The binder covers a surface of a YdcF family protein from Halobacteria where two loops lie beside helical segments, mixing positively charged side chains with nonpolar ones.

Target sequence: MVIVTLGCRTRTPLEVTHLRGRVDVSIETFRENDAPCLLFTGGVTHPAARQPECVLMKNYAVRSGTSPDRIILENRALDTIGNGYFSRLLVENLPRTTDRVTLVTSDYHLERATYIFEQCYGPDYDMLPIPYSGTPLETAGQETRSLRQAKSFFDGITPGDIESIGERLIENHDYYDHGRTVSLPIEGA

Starting binder, a 63-residue minibinder: MSDKYKKVIALYKQGDEEREVPALQDKDGEYYVEDDDGELYTLEAYLDSLGEVESYEIKEVEQ

All structures and outcomes here are computed predictions, untested by experiment.

Initially, binder D26 and D28 form salt bridges with target R20, while binder E30, Y32 and L40 cover the target's P13 and V16. Binder T42 hydrogen-bonds to the backbone of target T10 and R11, and binder D48 and Y56 meet the loop from target H46 to R50. Each candidate is built on, and compared with, the incumbent, the best design so far.

## Candidate 1: position 45

According to the structural model, A to F at position 45 decreases binding. The alanine, in the binder's first helix, rests against target R11. With phenylalanine the complex cannot be placed reliably, so the contacts offer no explanation. Alanine stays.

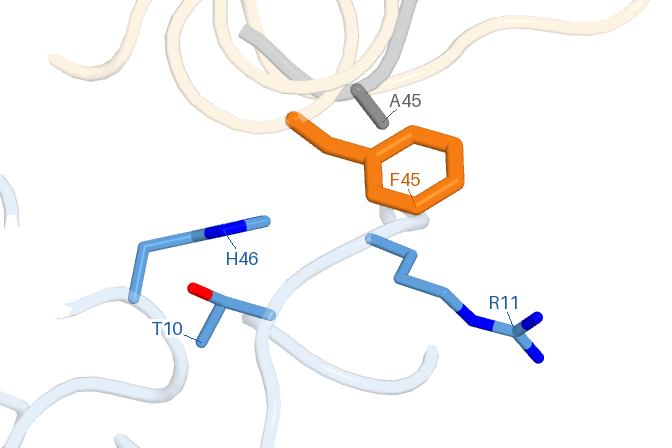
A to F at position 45 near target T10, R11 and H46, with the old side chain gray, the new one orange and target residues blue. The close-ups each come from a single predicted structure, whose polar contacts are dashed; the text counts only contacts that most of the models share.

## Candidate 2: positions 26 and 44

Relative to the incumbent, D to S at position 26 with E to D at position 44 is predicted to bind far worse. Serine cannot reproduce the salt bridge from the binder's second strand to target R20, whereas helical E44 only grazes the target's H46 loop. The lost charge pair is a plausible cause, but no dependable complex emerges and neither replacement is tested alone.

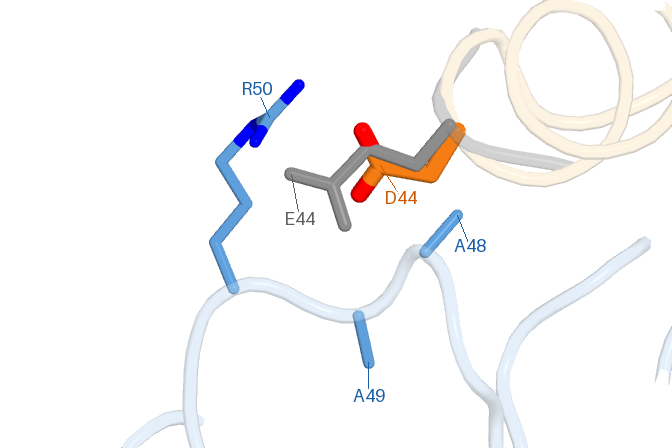
E to D at position 44, overlaid on the incumbent's pose, near target A48, A49 and R50.

## Candidate 3: positions 30 and 44

Combining E to Y at position 30 with E to L at position 44 renders the binder much less sticky toward the target in the prediction. E30, on the third strand, lies against target V16, and E44 skirts the loop bearing target R50. Removing two acids may weaken attraction to this arginine-rich surface, although the variant's position is too uncertain to tell.

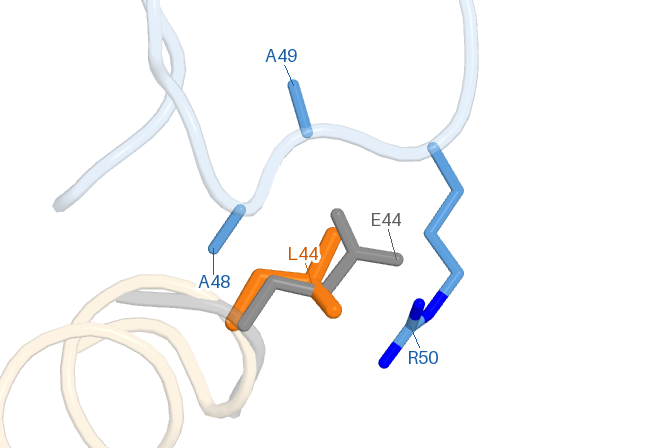
E to L at position 44, overlaid on the incumbent's pose, near target A48, A49 and R50.

## Candidate 4: positions 26 and 54

With D to E at position 26 and E to R at position 54, the binder may well bind less avidly, as modelled. The first keeps the charge facing target R20 but lengthens its reach. The second reverses a charge on the fifth strand that has no stable partner. Altered salt-bridge geometry or added positive charge could be responsible, and no reliable structure distinguishes them.

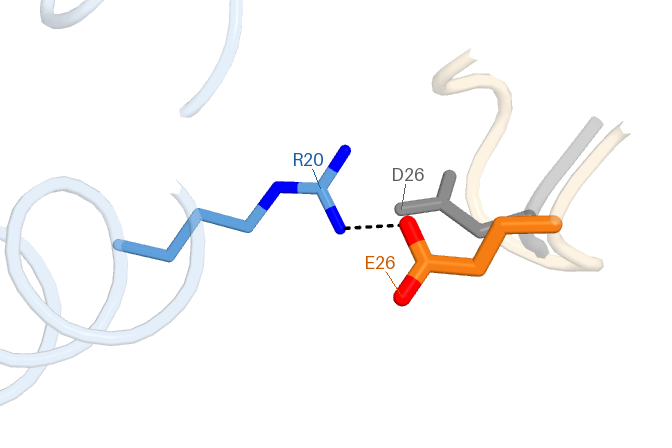
D to E at position 26 beside target R20.

## Candidate 5: position 55

Applied to the incumbent, S to Y at position 55 is predicted to be roughly binding-neutral. The serine, on the fifth strand, just brushes target R50, and tyrosine finds no lasting contact. A large ring apparently adds little at this margin, and the starting design remains the incumbent.

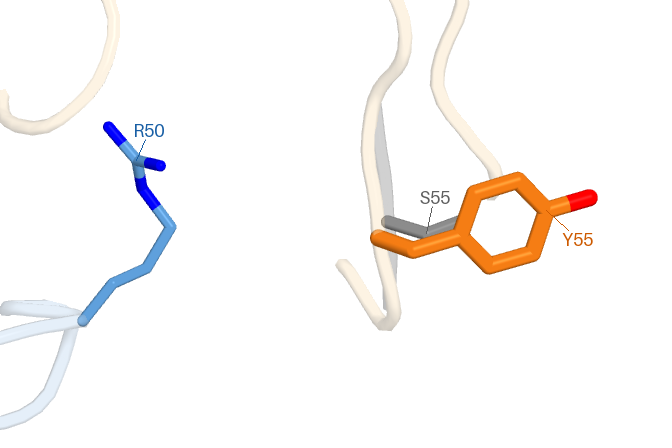
S to Y at position 55 near target R50.

## Candidate 6: position 28

With D to N at position 28, the computed affinity falls sharply. This loop aspartate lies against target R20 and Y60, pairs with the charge of R20 and makes a backbone hydrogen bond to target R63. Asparagine has nearly the same shape but no charge, and yields no trustworthy complex. A side chain this short may depend on its charge to hold the site.

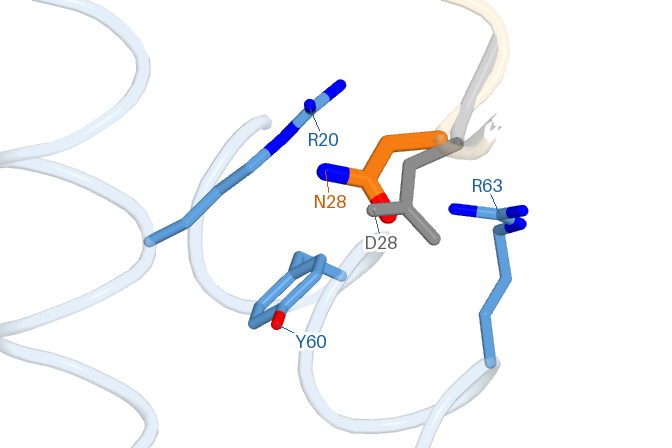
D to N at position 28, overlaid on the incumbent's pose, with target R20, Y60 and R63.

## Candidate 7: position 28

According to the model, D to E at position 28 leaves binding essentially unaffected. Glutamate still rests against target R20 and Y60, but the salt bridge and the bond to R63 disappear, as does binder Y41's contact with target T12. Its greater length and retained charge may compensate. Aspartate stays.

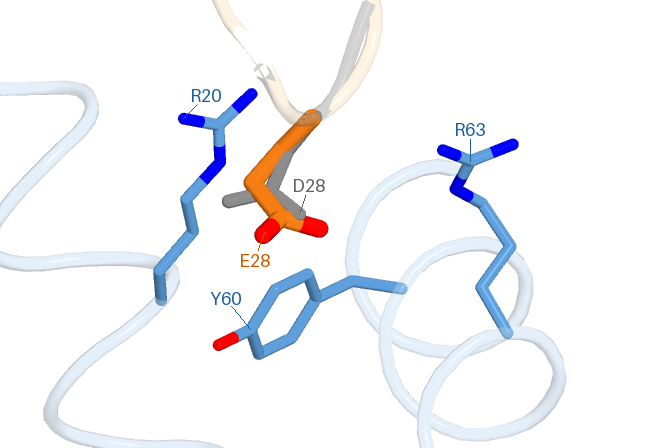
D to E at position 28 with target R20, Y60 and R63.

## Candidate 8: position 28

Relative to the incumbent, D to Y at position 28 is predicted to bind better. Tyrosine gives up the salt bridge and backbone bond, and instead lies against target R20, Y60 and R63. An aromatic ring suits both another ring and the flat, charged ends of arginines, so broad contact appears to more than replace the charge pair. This candidate becomes the incumbent.

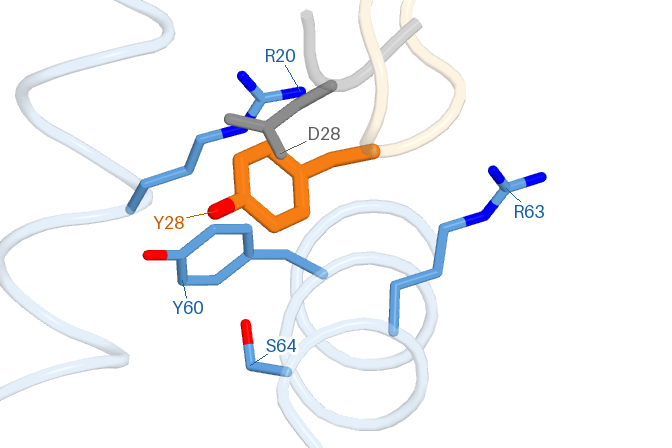
D to Y at position 28 with target R20, Y60, R63 and S64.

## Candidate 9: positions 28 and 41

Together, Y to D at position 28 and Y to Q at position 41 leave the modelled binder far less sticky. The first removes the ring from target R20, Y60 and R63. The second alters a fourth-strand residue only lightly touching target R11 and T12. This candidate differs from the start solely at position 41, yet lacks its well-defined placement, suggesting that Y41 matters more than its contacts imply.

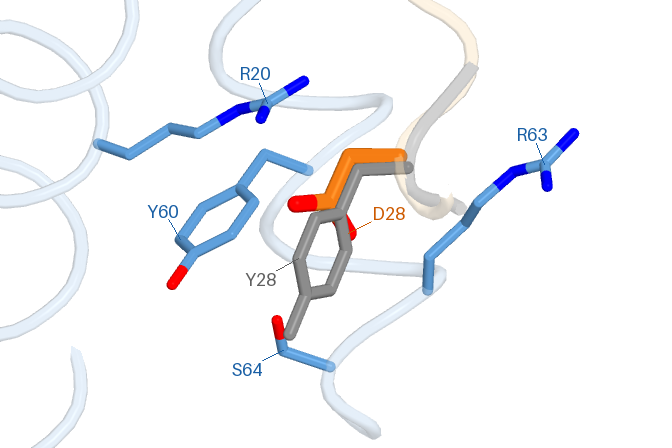
Y to D at position 28, overlaid on the incumbent's pose, with target R20, Y60, R63 and S64.

## Candidate 10: position 44

With E to S at position 44, the binder may well bind more avidly, the model suggests. In the incumbent, the glutamate leans on target R50. Serine instead meets target H46, while binder Y56 moves from target R50 to A49. A small, neutral, polar side chain may let the helix settle better against this loop. S44 is carried forward alongside Y28.

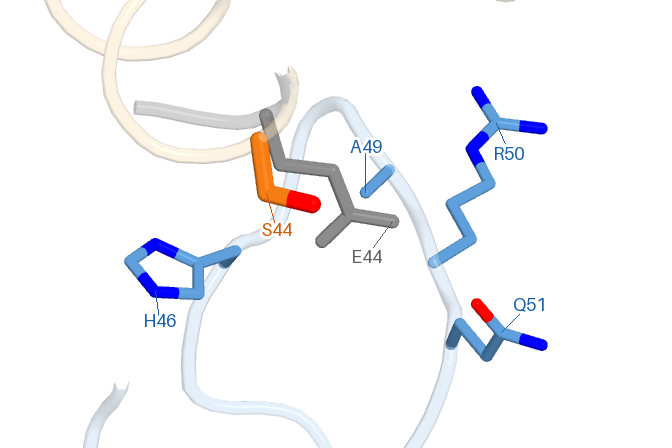
E to S at position 44 with target H46, A49, R50 and Q51.

## Candidate 11: position 45

Applied to this incumbent, A to F at position 45 is about binding-neutral in the prediction. Phenylalanine keeps alanine's contact with target R11 and reaches H46, while binder T42 gains contact with target T10. The same replacement was unfavorable in the starting design, so its effect seems to depend on the surrounding residues. The added contacts bring no evident benefit, and alanine stays.

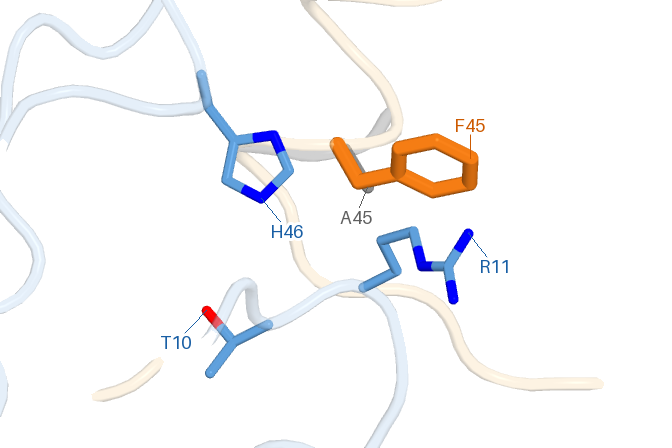
A to F at position 45 with target T10, R11 and H46.

## Candidate 12: positions 45 and 54

With A to K at position 45 and E to P at position 54, predicted affinity drops steeply. Lysine puts a positive charge where alanine touched target R11. Proline, which lacks a backbone amide hydrogen, may distort the strand where E54 now makes a backbone hydrogen bond to target R50. Either could explain why no reliable complex forms in the model.

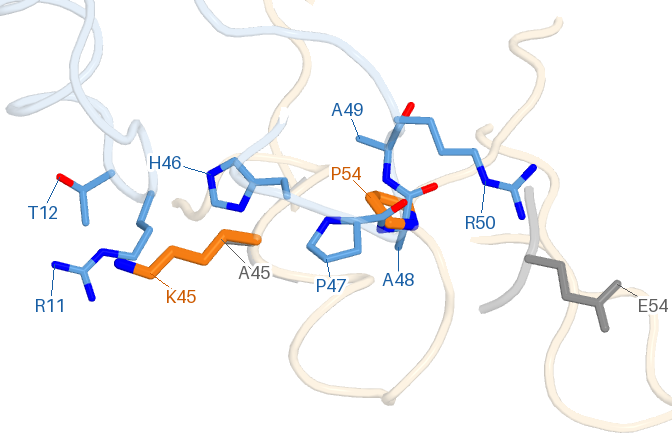
A to K at position 45 and E to P at position 54, overlaid on the incumbent's pose, with target R11, T12 and H46 through R50.

## Candidate 13: positions 32 and 40

According to the model, Y to H at position 32 with L to Y at position 40 greatly decreases binding. Y32 covers target P13 and V16, and L40 meets P13 from the neighboring strand. A smaller, more polar ring beside a bulkier one probably spoils this nonpolar fit, though the variant has no dependable placement and the two effects cannot be separated.

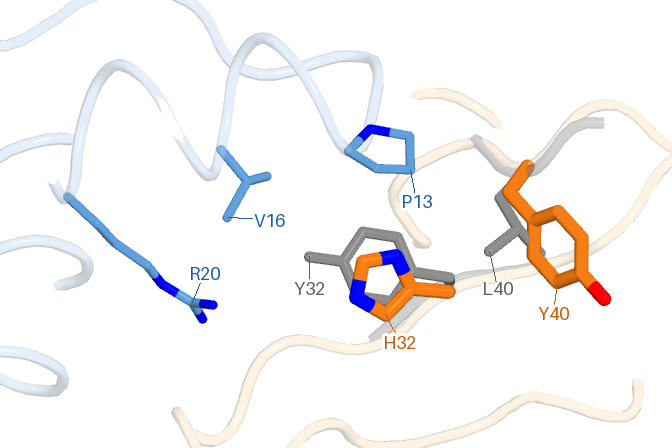
Y to H at position 32 and L to Y at position 40, overlaid on the incumbent's pose, with target P13, V16 and R20.

## Candidate 14: position 32

Relative to the incumbent, Y to S at position 32 is expected to bind far worse. Serine is too small and polar to cover target P13 and V16 as tyrosine does, and the model again cannot position the binder with confidence. This single replacement shows the importance of Y32, presumably as a broad hydrophobic surface.

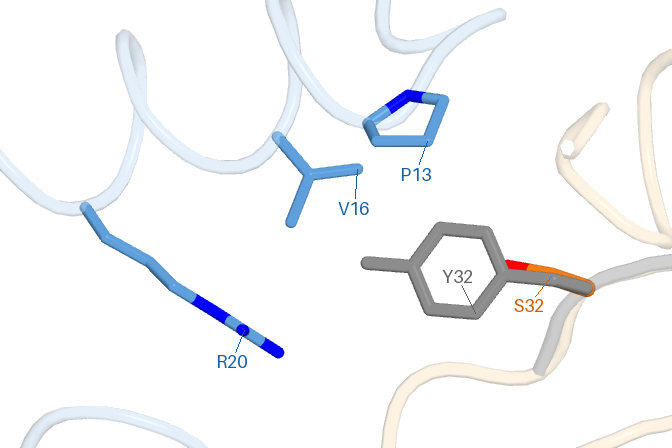
Y to S at position 32, overlaid on the incumbent's pose, with target P13, V16 and R20.

## Candidate 15: positions 28 and 56

Pairing Y to D at position 28 with Y to Q at position 56 makes the binder much less sticky, as computed. Aspartate retains contact with target R20 and Y60 and restores the salt bridge, but glutamine loses the fifth strand's hold on target A49. The binder shifts, parting its S44 from target H46 and its V53 from target A48. Removing rings at both ends of the interface seems to outweigh the regained charge pair.

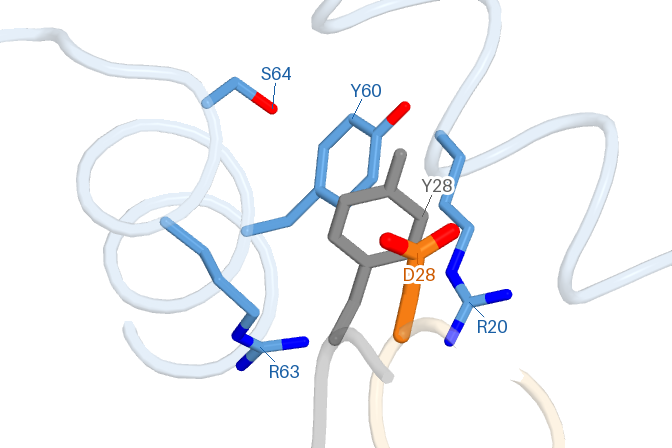
Y to D at position 28 with target R20, Y60, R63 and S64.

## Candidate 16: positions 28 and 41

With Y to D at position 28 and Y to L at position 41, the binder is expected to bind far less avidly. Aspartate recovers its salt bridge with target R20 and makes backbone bonds to R20 and R63, while binder K27 loses its own bond to R63. Leucine grazes only target R11, where tyrosine also reached T12, and binder T42 gains contact with target T10. The new polar bonds apparently do not make up for the two lost rings.

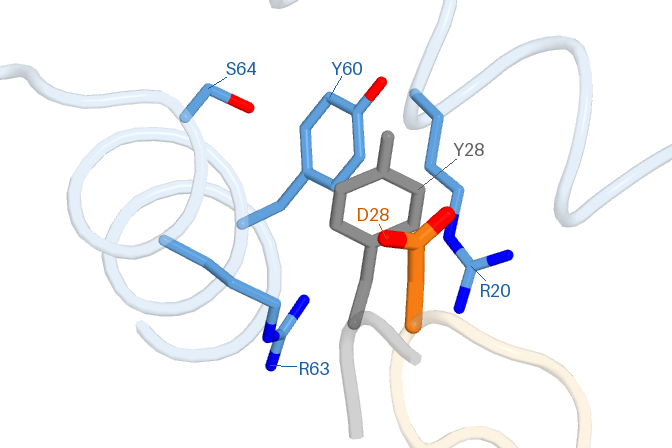
Y to D at position 28 with target R20, Y60, R63 and S64.

## Candidate 17: position 47

Applied to the incumbent, L to M at position 47 is predicted to disfavor binding. Both side chains, in the first helix, merely skim target A48, so the effect looks indirect. Binder Y56 leaves target A49 for R50 and bonds to the backbone of A48, while binder S44 and V53 lose their contacts with target H46 and A48. Leucine, which is kept, may help hold these neighbors in place.

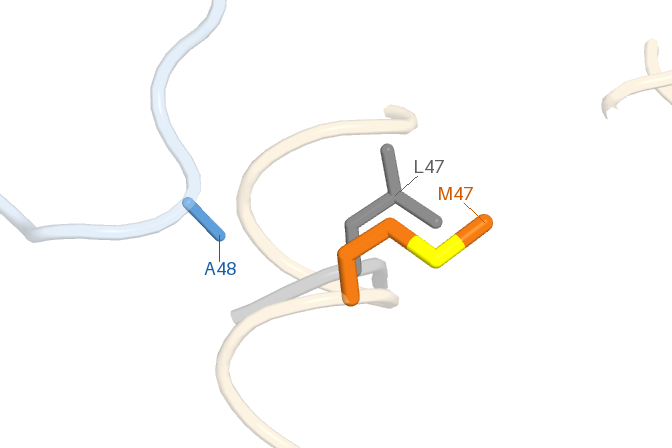
L to M at position 47 beside target A48.

## Candidate 18: positions 53 and 56

With V to I at position 53 and Y to W at position 56, the computed affinity rises. Isoleucine, in a binder loop, keeps valine's contact with target A48 and adds a backbone hydrogen bond to R50. Tryptophan still covers target A49 and now bonds to its backbone, plausibly through the ring NH. Larger hydrophobic side chains seem to suit these small alanines, though the credit cannot be divided. Both replacements are kept.

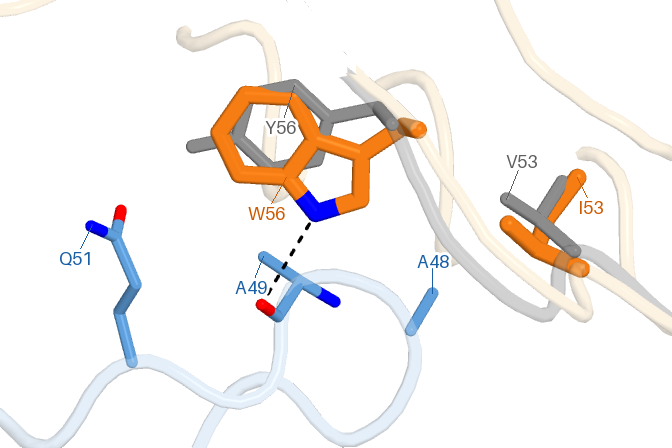
V to I at position 53 and Y to W at position 56 with target A48, A49 and Q51.

## The final design

Candidate 18 is the best overall. It carries Y28, S44, I53 and W56, has a confidently modelled interface, and is predicted to bind far better than the start.

Final sequence: MSDKYKKVIALYKQGDEEREVPALQDKYGEYYVEDDDGELYTLSAYLDSLGEIESWEIKEVEQ

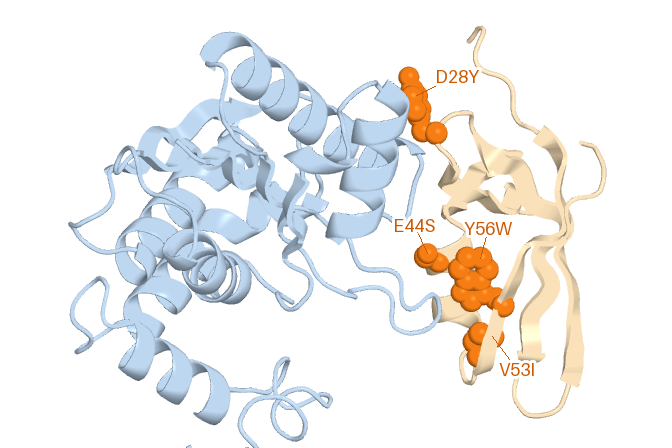
The final complex, with the target pale blue, the binder pale orange and side chains that differ from the start as orange spheres.

The predictions favor an aromatic ring at binder position 28 against target R20 and Y60, with binder D26 supplying the salt bridge to R20. Over target P13 and V16 they favor tyrosine at position 32, flanked by binder L40 and E30. Along the target's H46 loop they favor a small serine at position 44 and the hydrophobic pair I53 and W56, supported by backbone bonds from binder positions 53 and 54 to target R50. Binder T42, bonded to the backbone of target T10 and R11, and binder D48, paired with target R9 and H46, also carry the interface, although neither is varied.

The predictions argue against asparagine at position 28, serine at 32 and methionine at 47, and find no gain from rings at 45 or 55. More tentatively, since the evidence comes from paired replacements, they discourage altering D26 or Y41, removing the ring at 56, or introducing lysine at 45 or proline at 54.